Interviewer: The target is a sulfur relay protein of the TusE/DsrC/DsvC family, from Desulfobulbaceae: MATIEHKGKTYEVDEDGFLLKGAEEWDENWVDYVKTVEGIVDITDEHQKVIDALQEYYKKNGIAPMVRILSKTTGFPLKRIYELFPSGPGKGACKMAGLPKPTGCV

The starting nanobody is: EVQLVESGGGVVQPGGSLRLSCAASGFTLPTQHDAWYRQAAGIERELIASIHVSGVQNYVDSVKGRFTISRDNSENTMYLQMNSLRAEDTGLYYCARVIVGAPPSIYWGQGTLVTVSS

Here is the predicted structure of the unmutated complex.
Amino acid sequence: MATIEHKGKTYEVDEDGFLLKGAEEWDENWVDYVKTVEGIVDITDEHQKVIDALQEYYKKNGIAPMVRILSKTTGFPLKRIYELFPSGPGKGACKMAGLPKPTGCV
Amino acid sequence: EVQLVESGGGVVQPGGSLRLSCAASGFTLPTQHDAWYRQAAGIERELIASIHVSGVQNYVDSVKGRFTISRDNSENTMYLQMNSLRAEDTGLYYCARVIVGAPPSIYWGQGTLVTVSS
């Protein structure tokens, strides 16, 4: 367990940088932190659509969706999801969405 | 000891081109992405281009189509090709390397000055 600080707020993260307290701590400042450390220049409506889909699926199911499900839900091809989140749907998108580190298929 | 060393800055006329280089040395941990930042006088340093280890590139709108980031892994060097330069491109240009971690570590070069003037 470690901590990070971004623009005056401290977050508890796991050893791979995923937000430990999830939705309880997740906010726009967390999104800005992940945007910064991932080298993403802007959070677009497409980025937000992926984040929203991940959060809604996790809220319903208690796990992150498989990438095929994420692609179907957002309407984005898998290639586009990787373009939006270069570290991929797990290390990039799930992290930004405030989900725990994925342990299943992504 | 890790190092990033920029070169290639200078004075150029509007419409001209410059190629910036950033030589990396001493890095032993995995790179997540490399980037170029620009700082104009009185403004915070801004991310203008990045290249992820996967090869995915990102650019701010103001440089899209004019600037190209690239990386030569065999020479441990990244580049920024800047074409169609404008007066507003004047500033200090920093390369950065972001190393995988929790939190990720960011290493900075010293900066190289680009001046675009008549």

All structures and binding effects here are predictions from computer-modelled interfaces, not measurements.

Numbering each chain sequentially, what does His33→Gln in the binder's CDR1 do?

Designer: Predicted affinity rises. Histidine rests against target Glu38 and Gly39, while glutamine keeps the Glu38 contact and hydrogen-bonds to the backbone of target Thr36 and Val37. Its amide probably suits the backbone exposed where that helix ends. Binder Gln32 also gains a backbone hydrogen bond to Val37, and binder Val98 packs against the same residue, though binder Val60 loses target Val41. This mutant becomes the parent.

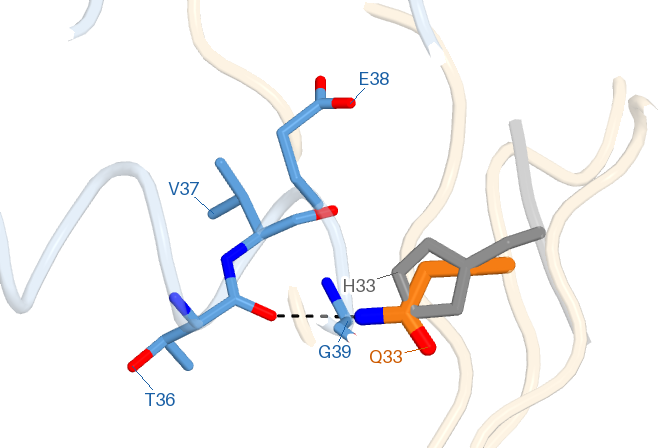
His33→Gln beside target Thr36 to Gly39, with the old side chain gray, the new one orange and target residues blue. The close-ups each come from a single predicted structure, whose polar contacts are dashed; the text goes by what most predictions agree on, which may be fewer bonds.

Interviewer: What about Ser54→Ile in CDR2?

Designer: The predicted effect is strongly negative. Serine only grazes target Pro86. A branched, hydrophobic replacement may fit poorly there, but the mutant has no reliable binding pose to inspect.

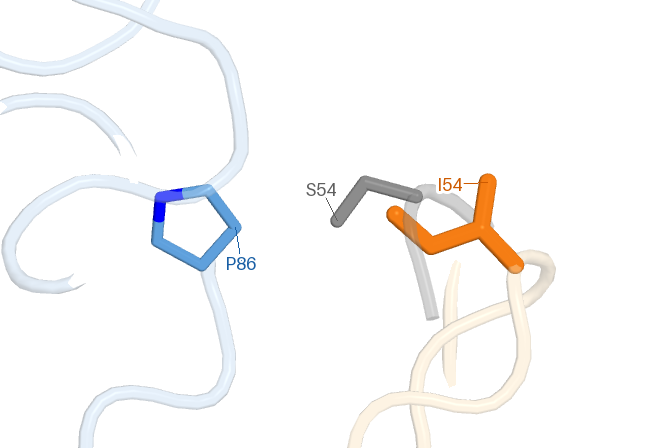
Ser54→Ile near target Pro86.

Interviewer: And Ser54→Met?

Designer: Predicted affinity falls sharply, and it is unclear what replaces the light touch on target Pro86. Methionine is flexible and unbranched, so size or lost polarity is a likelier shared problem than branching.

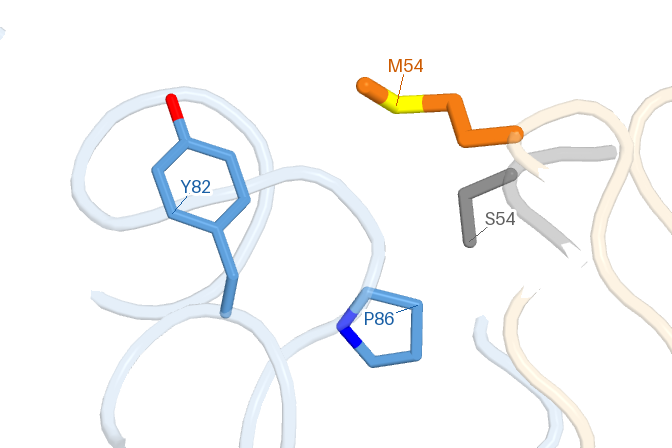
Ser54→Met with target Tyr82 and Pro86.

Interviewer: How does Val56→Glu, also in CDR2, fare?

Designer: It has a large negative predicted effect. Valine lies against target Pro86, whose nonpolar ring is presumably a poor partner for a charged group. The glutamate's own contacts are uncertain.

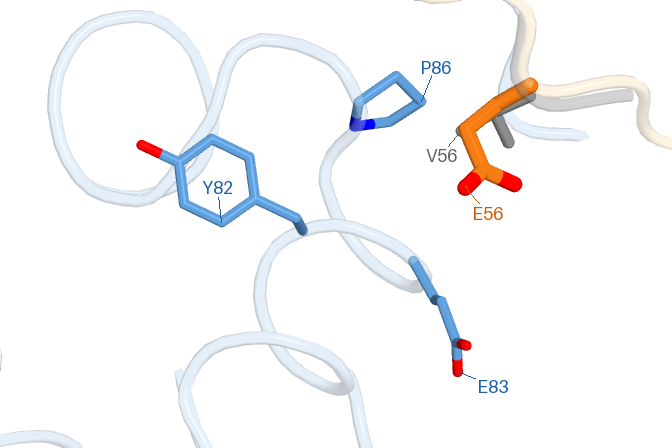
Val56→Glu with target Tyr82, Glu83 and Pro86.

Interviewer: What happens with Asn58→Trp in the same loop?

Designer: Predicted affinity falls steeply. Asparagine sits against target Val41, while the mutant cannot be placed with confidence. The indole may need more room than this target loop leaves.

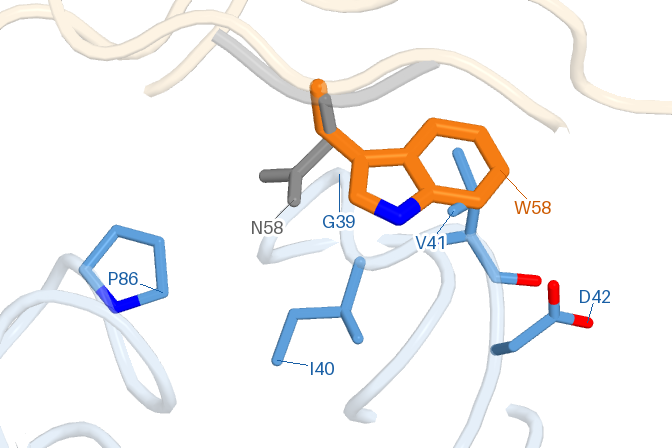
Asn58→Trp laid onto the parent's pose, with target Gly39 to Asp42 and Pro86.

Interviewer: Back at binder position 56, what does Val56→Asn do?

Designer: The predicted effect is strongly negative, with no dependable pose. Asparagine is neutral and close to valine in size, which suggests that the nonpolar contact with target Pro86 matters in itself.

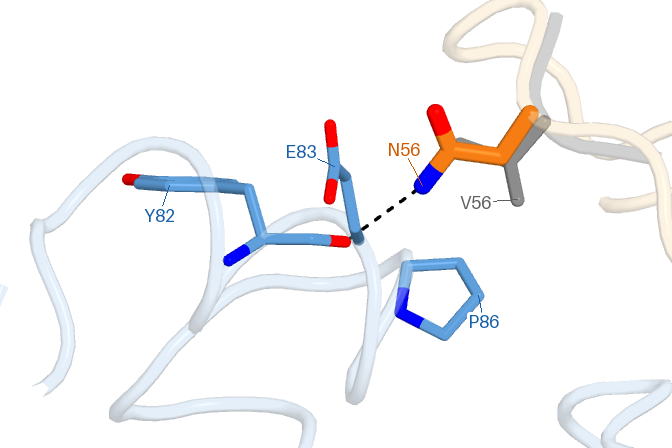
Val56→Asn with target Tyr82, Glu83 and Pro86.

Interviewer: And Val98→Ile in CDR3?

Designer: Predicted affinity falls a long way. In the parent, valine packs against target Val37. An extra carbon might crowd that spot, but there is no trustworthy model of the mutant to explain so large a loss.

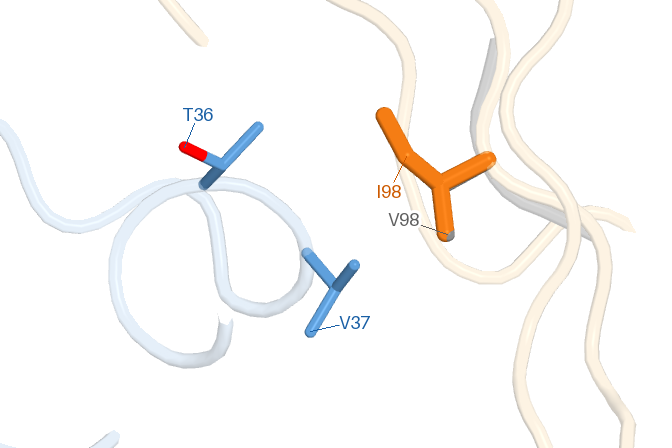
Val98→Ile beside target Thr36 and Val37.

Interviewer: What comes of His52→Phe in CDR2?

Designer: A large fall in predicted affinity. Histidine both packs against target Pro86 and hydrogen-bonds to target Ser87. Phenylalanine offers a ring but cannot make that bond, a plausible cause, although the mutant's pose is unresolved.

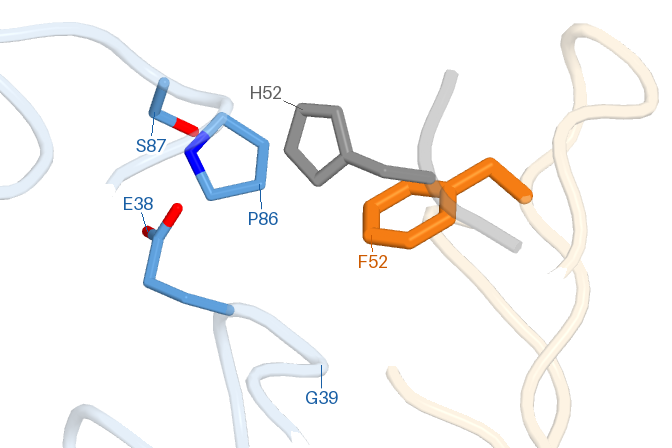
His52→Phe with target Glu38, Gly39, Pro86 and Ser87.

Interviewer: How about Val56→Leu?

Designer: The predicted effect is heavily negative. Leucine keeps valine's contact with target Pro86 and also reaches target Glu83, so the contacts alone don't explain it. Taken with glutamate and asparagine, it suggests that this position needs valine's compact shape as well as its nonpolar surface.

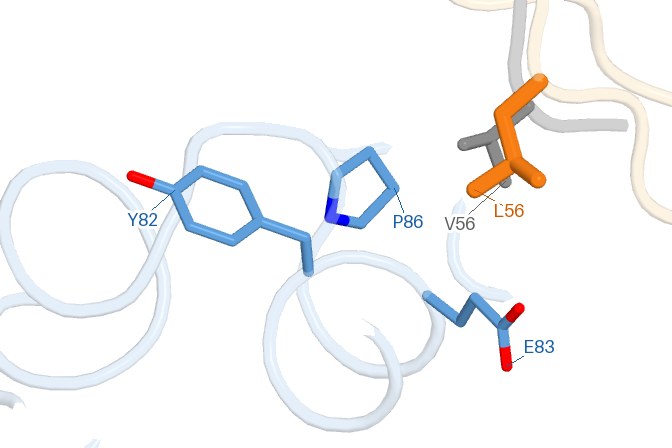
Val56→Leu with target Tyr82, Glu83 and Pro86.

Interviewer: What does Ile106→Phe do in CDR3?

Designer: Its predicted effect is positive. Isoleucine only brushes target Thr36 and Val37, whereas phenylalanine packs against both. The broad ring seems to cover their methyl groups better. Binder Gln33 loses its packing against target Glu38, and binder Val98 its contact with Val37, but the mutation joins Gln33 in the parent.

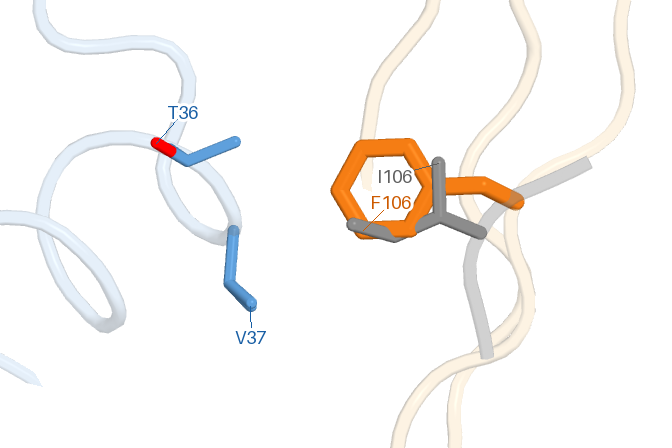
Ile106→Phe beside target Thr36 and Val37.

Interviewer: And Ser50→Gln in CDR2?

Designer: Predicted affinity falls sharply. Serine nestles against target Gly39 and hydrogen-bonds to its backbone. Glutamine can also form hydrogen bonds, but may be too long for such a close approach. Its placement is uncertain.

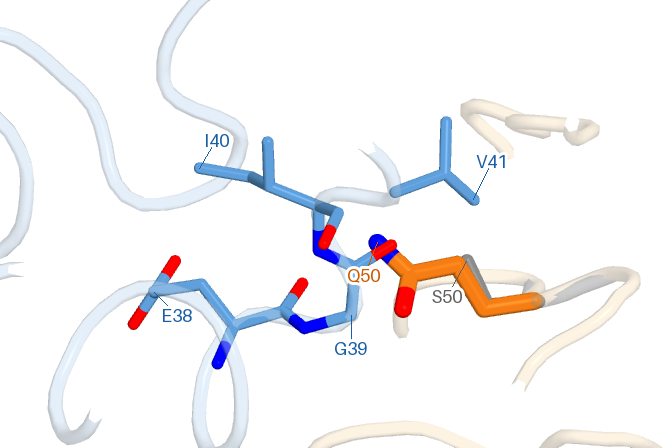
Ser50→Gln laid onto the parent's pose, with target Glu38 to Val41.

Interviewer: What is the effect of Phe106→Arg?

Designer: It is predicted to be strongly negative. The ring covering target Thr36 and Val37 is gone, and no convincing pose emerges. A flexible, charged side chain is probably a poor match for that uncharged patch.

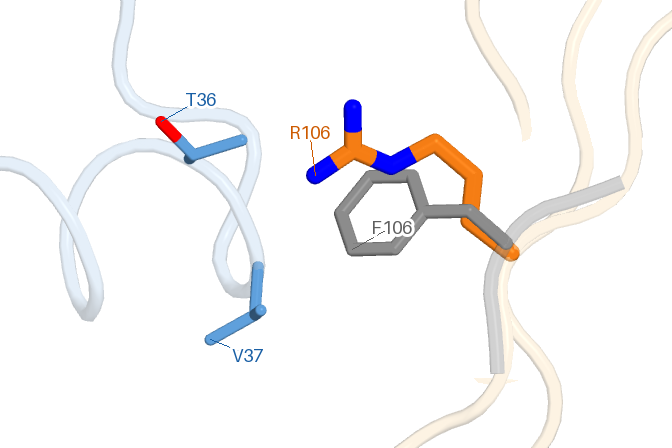
Phe106→Arg beside target Thr36 and Val37.

Interviewer: How does Ser50→Phe compare with the parent?

Designer: Predicted affinity falls far below it, and the binding pose is unclear. Phenylalanine cannot make serine's hydrogen bond to target Gly39. Like glutamine, it is also much larger, which points to limited space.

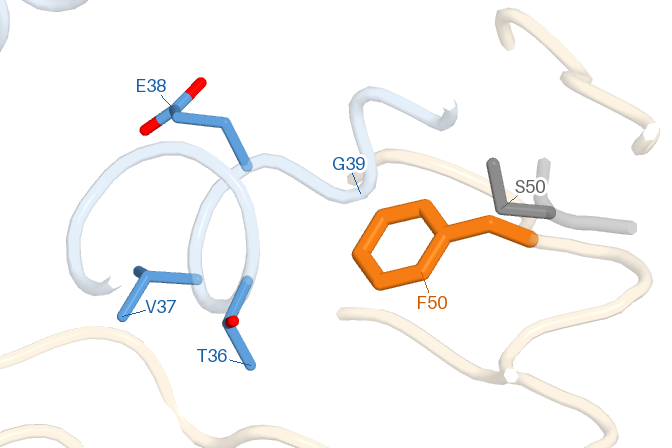
Ser50→Phe with target Thr36 to Gly39.

Interviewer: What about Gln32→Leu in CDR1?

Designer: Predicted affinity rises. Glutamine hydrogen-bonds to target Glu38 and the backbone of target Val37, and leucine trades those bonds for packing against Val37. Meanwhile, binder His52 gains a hydrogen bond to Glu38, and binder Gln33 packs against it again. The trade may pay because Val37 gets a hydrophobic neighbor while Glu38 still has a polar partner. Leu32 is carried into the parent.

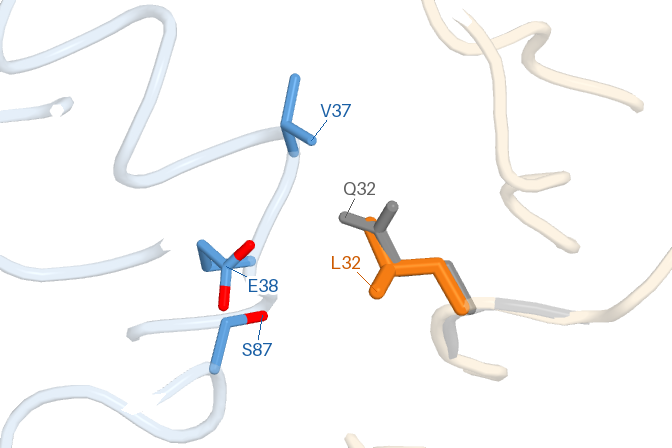
Gln32→Leu with target Val37, Glu38 and Ser87.

Interviewer: And Pro104→Trp in CDR3?

Designer: The predicted effect is negative. Proline contacts target Val37. Tryptophan keeps that contact and adds target Tyr33 and Lys95. Binder Val60 also regains target Val41, but binder Pro103 loses target Ile4. Proline's rigidity may hold CDR3 in a shape worth more than the added contacts.

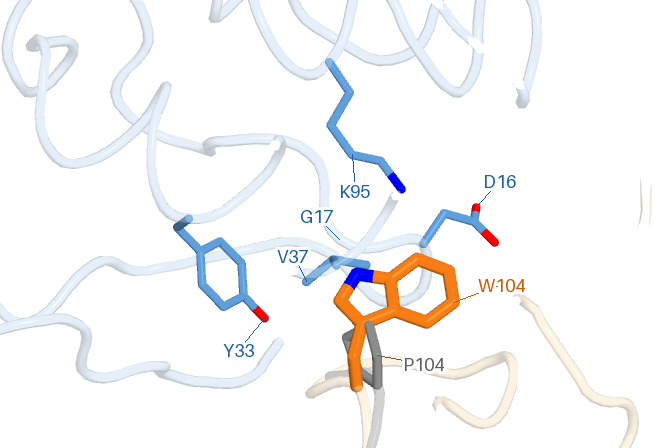
Pro104→Trp with target Asp16, Gly17, Tyr33, Val37 and Lys95.

Interviewer: What does Gln57→Glu in CDR2 do?

Designer: Predicted affinity is essentially unchanged. Neither side chain makes a consistent contact with the target, which probably explains the tolerance. Binder His52 gains packing against target Glu38, and binder Ser54 a hydrogen bond to the backbone of target Pro86, without clear benefit. The parent keeps glutamine.

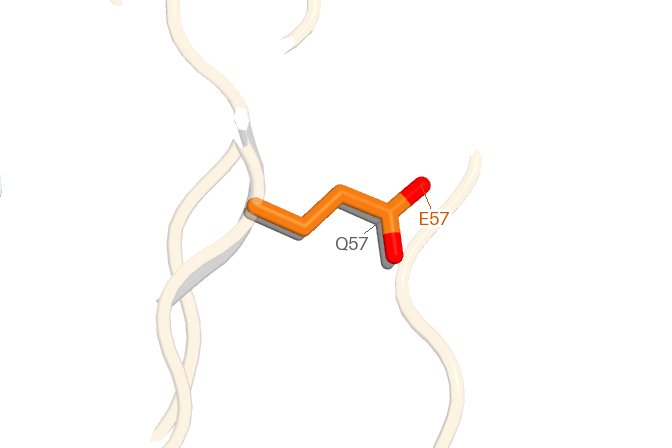
Gln57→Glu, with no target residue close enough to draw.

Interviewer: Which design ranks highest overall?

Designer: The one combining His33→Gln, Ile106→Phe and Gln32→Leu. Its predicted affinity is far above that of the start, and its interface is modelled with confidence. Its sequence is: EVQLVESGGGVVQPGGSLRLSCAASGFTLPTLQDAWYRQAAGIERELIASIHVSGVQNYVDSVKGRFTISRDNSENTMYLQMNSLRAEDTGLYYCARVIVGAPPSFYWGQGTLVTVSS

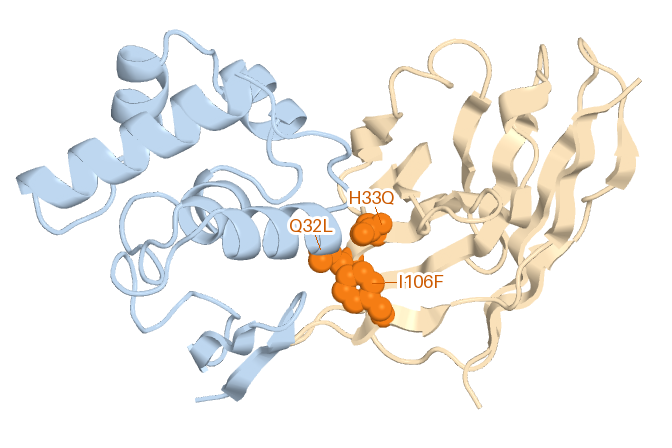
The whole final complex, with the target pale blue, the binder pale orange and the side chains that differ from the start as orange spheres.

Interviewer: So what does this target want from a binder?

Designer: The predictions favor both hydrophobic cover and backbone hydrogen bonds around target Thr36 to Gly39, where a helix runs into a loop. Binder Leu32, Pro104 and Phe106 supply nonpolar surfaces around target Val37. The amide of binder Gln33 and the small hydroxyl side chain of binder Ser50 bond to the backbone.

Alongside, they favor a polar ring at binder His52, bridging target Glu38 and Ser87, and a compact valine at binder position 56 against target Pro86. Binder Leu47 and Asn58 meet target Val41, while binder Ala102 lies against target Glu15 and Asp16, and binder Pro103 against target Ile4.

On the binder, the predictions argue against extra bulk at positions 50, 54, 56, 58, 98 and 104, polar replacements at 56, arginine at 106, and removing the hydrogen-bonding groups at 52. Touching more of the target is not enough to raise predicted affinity.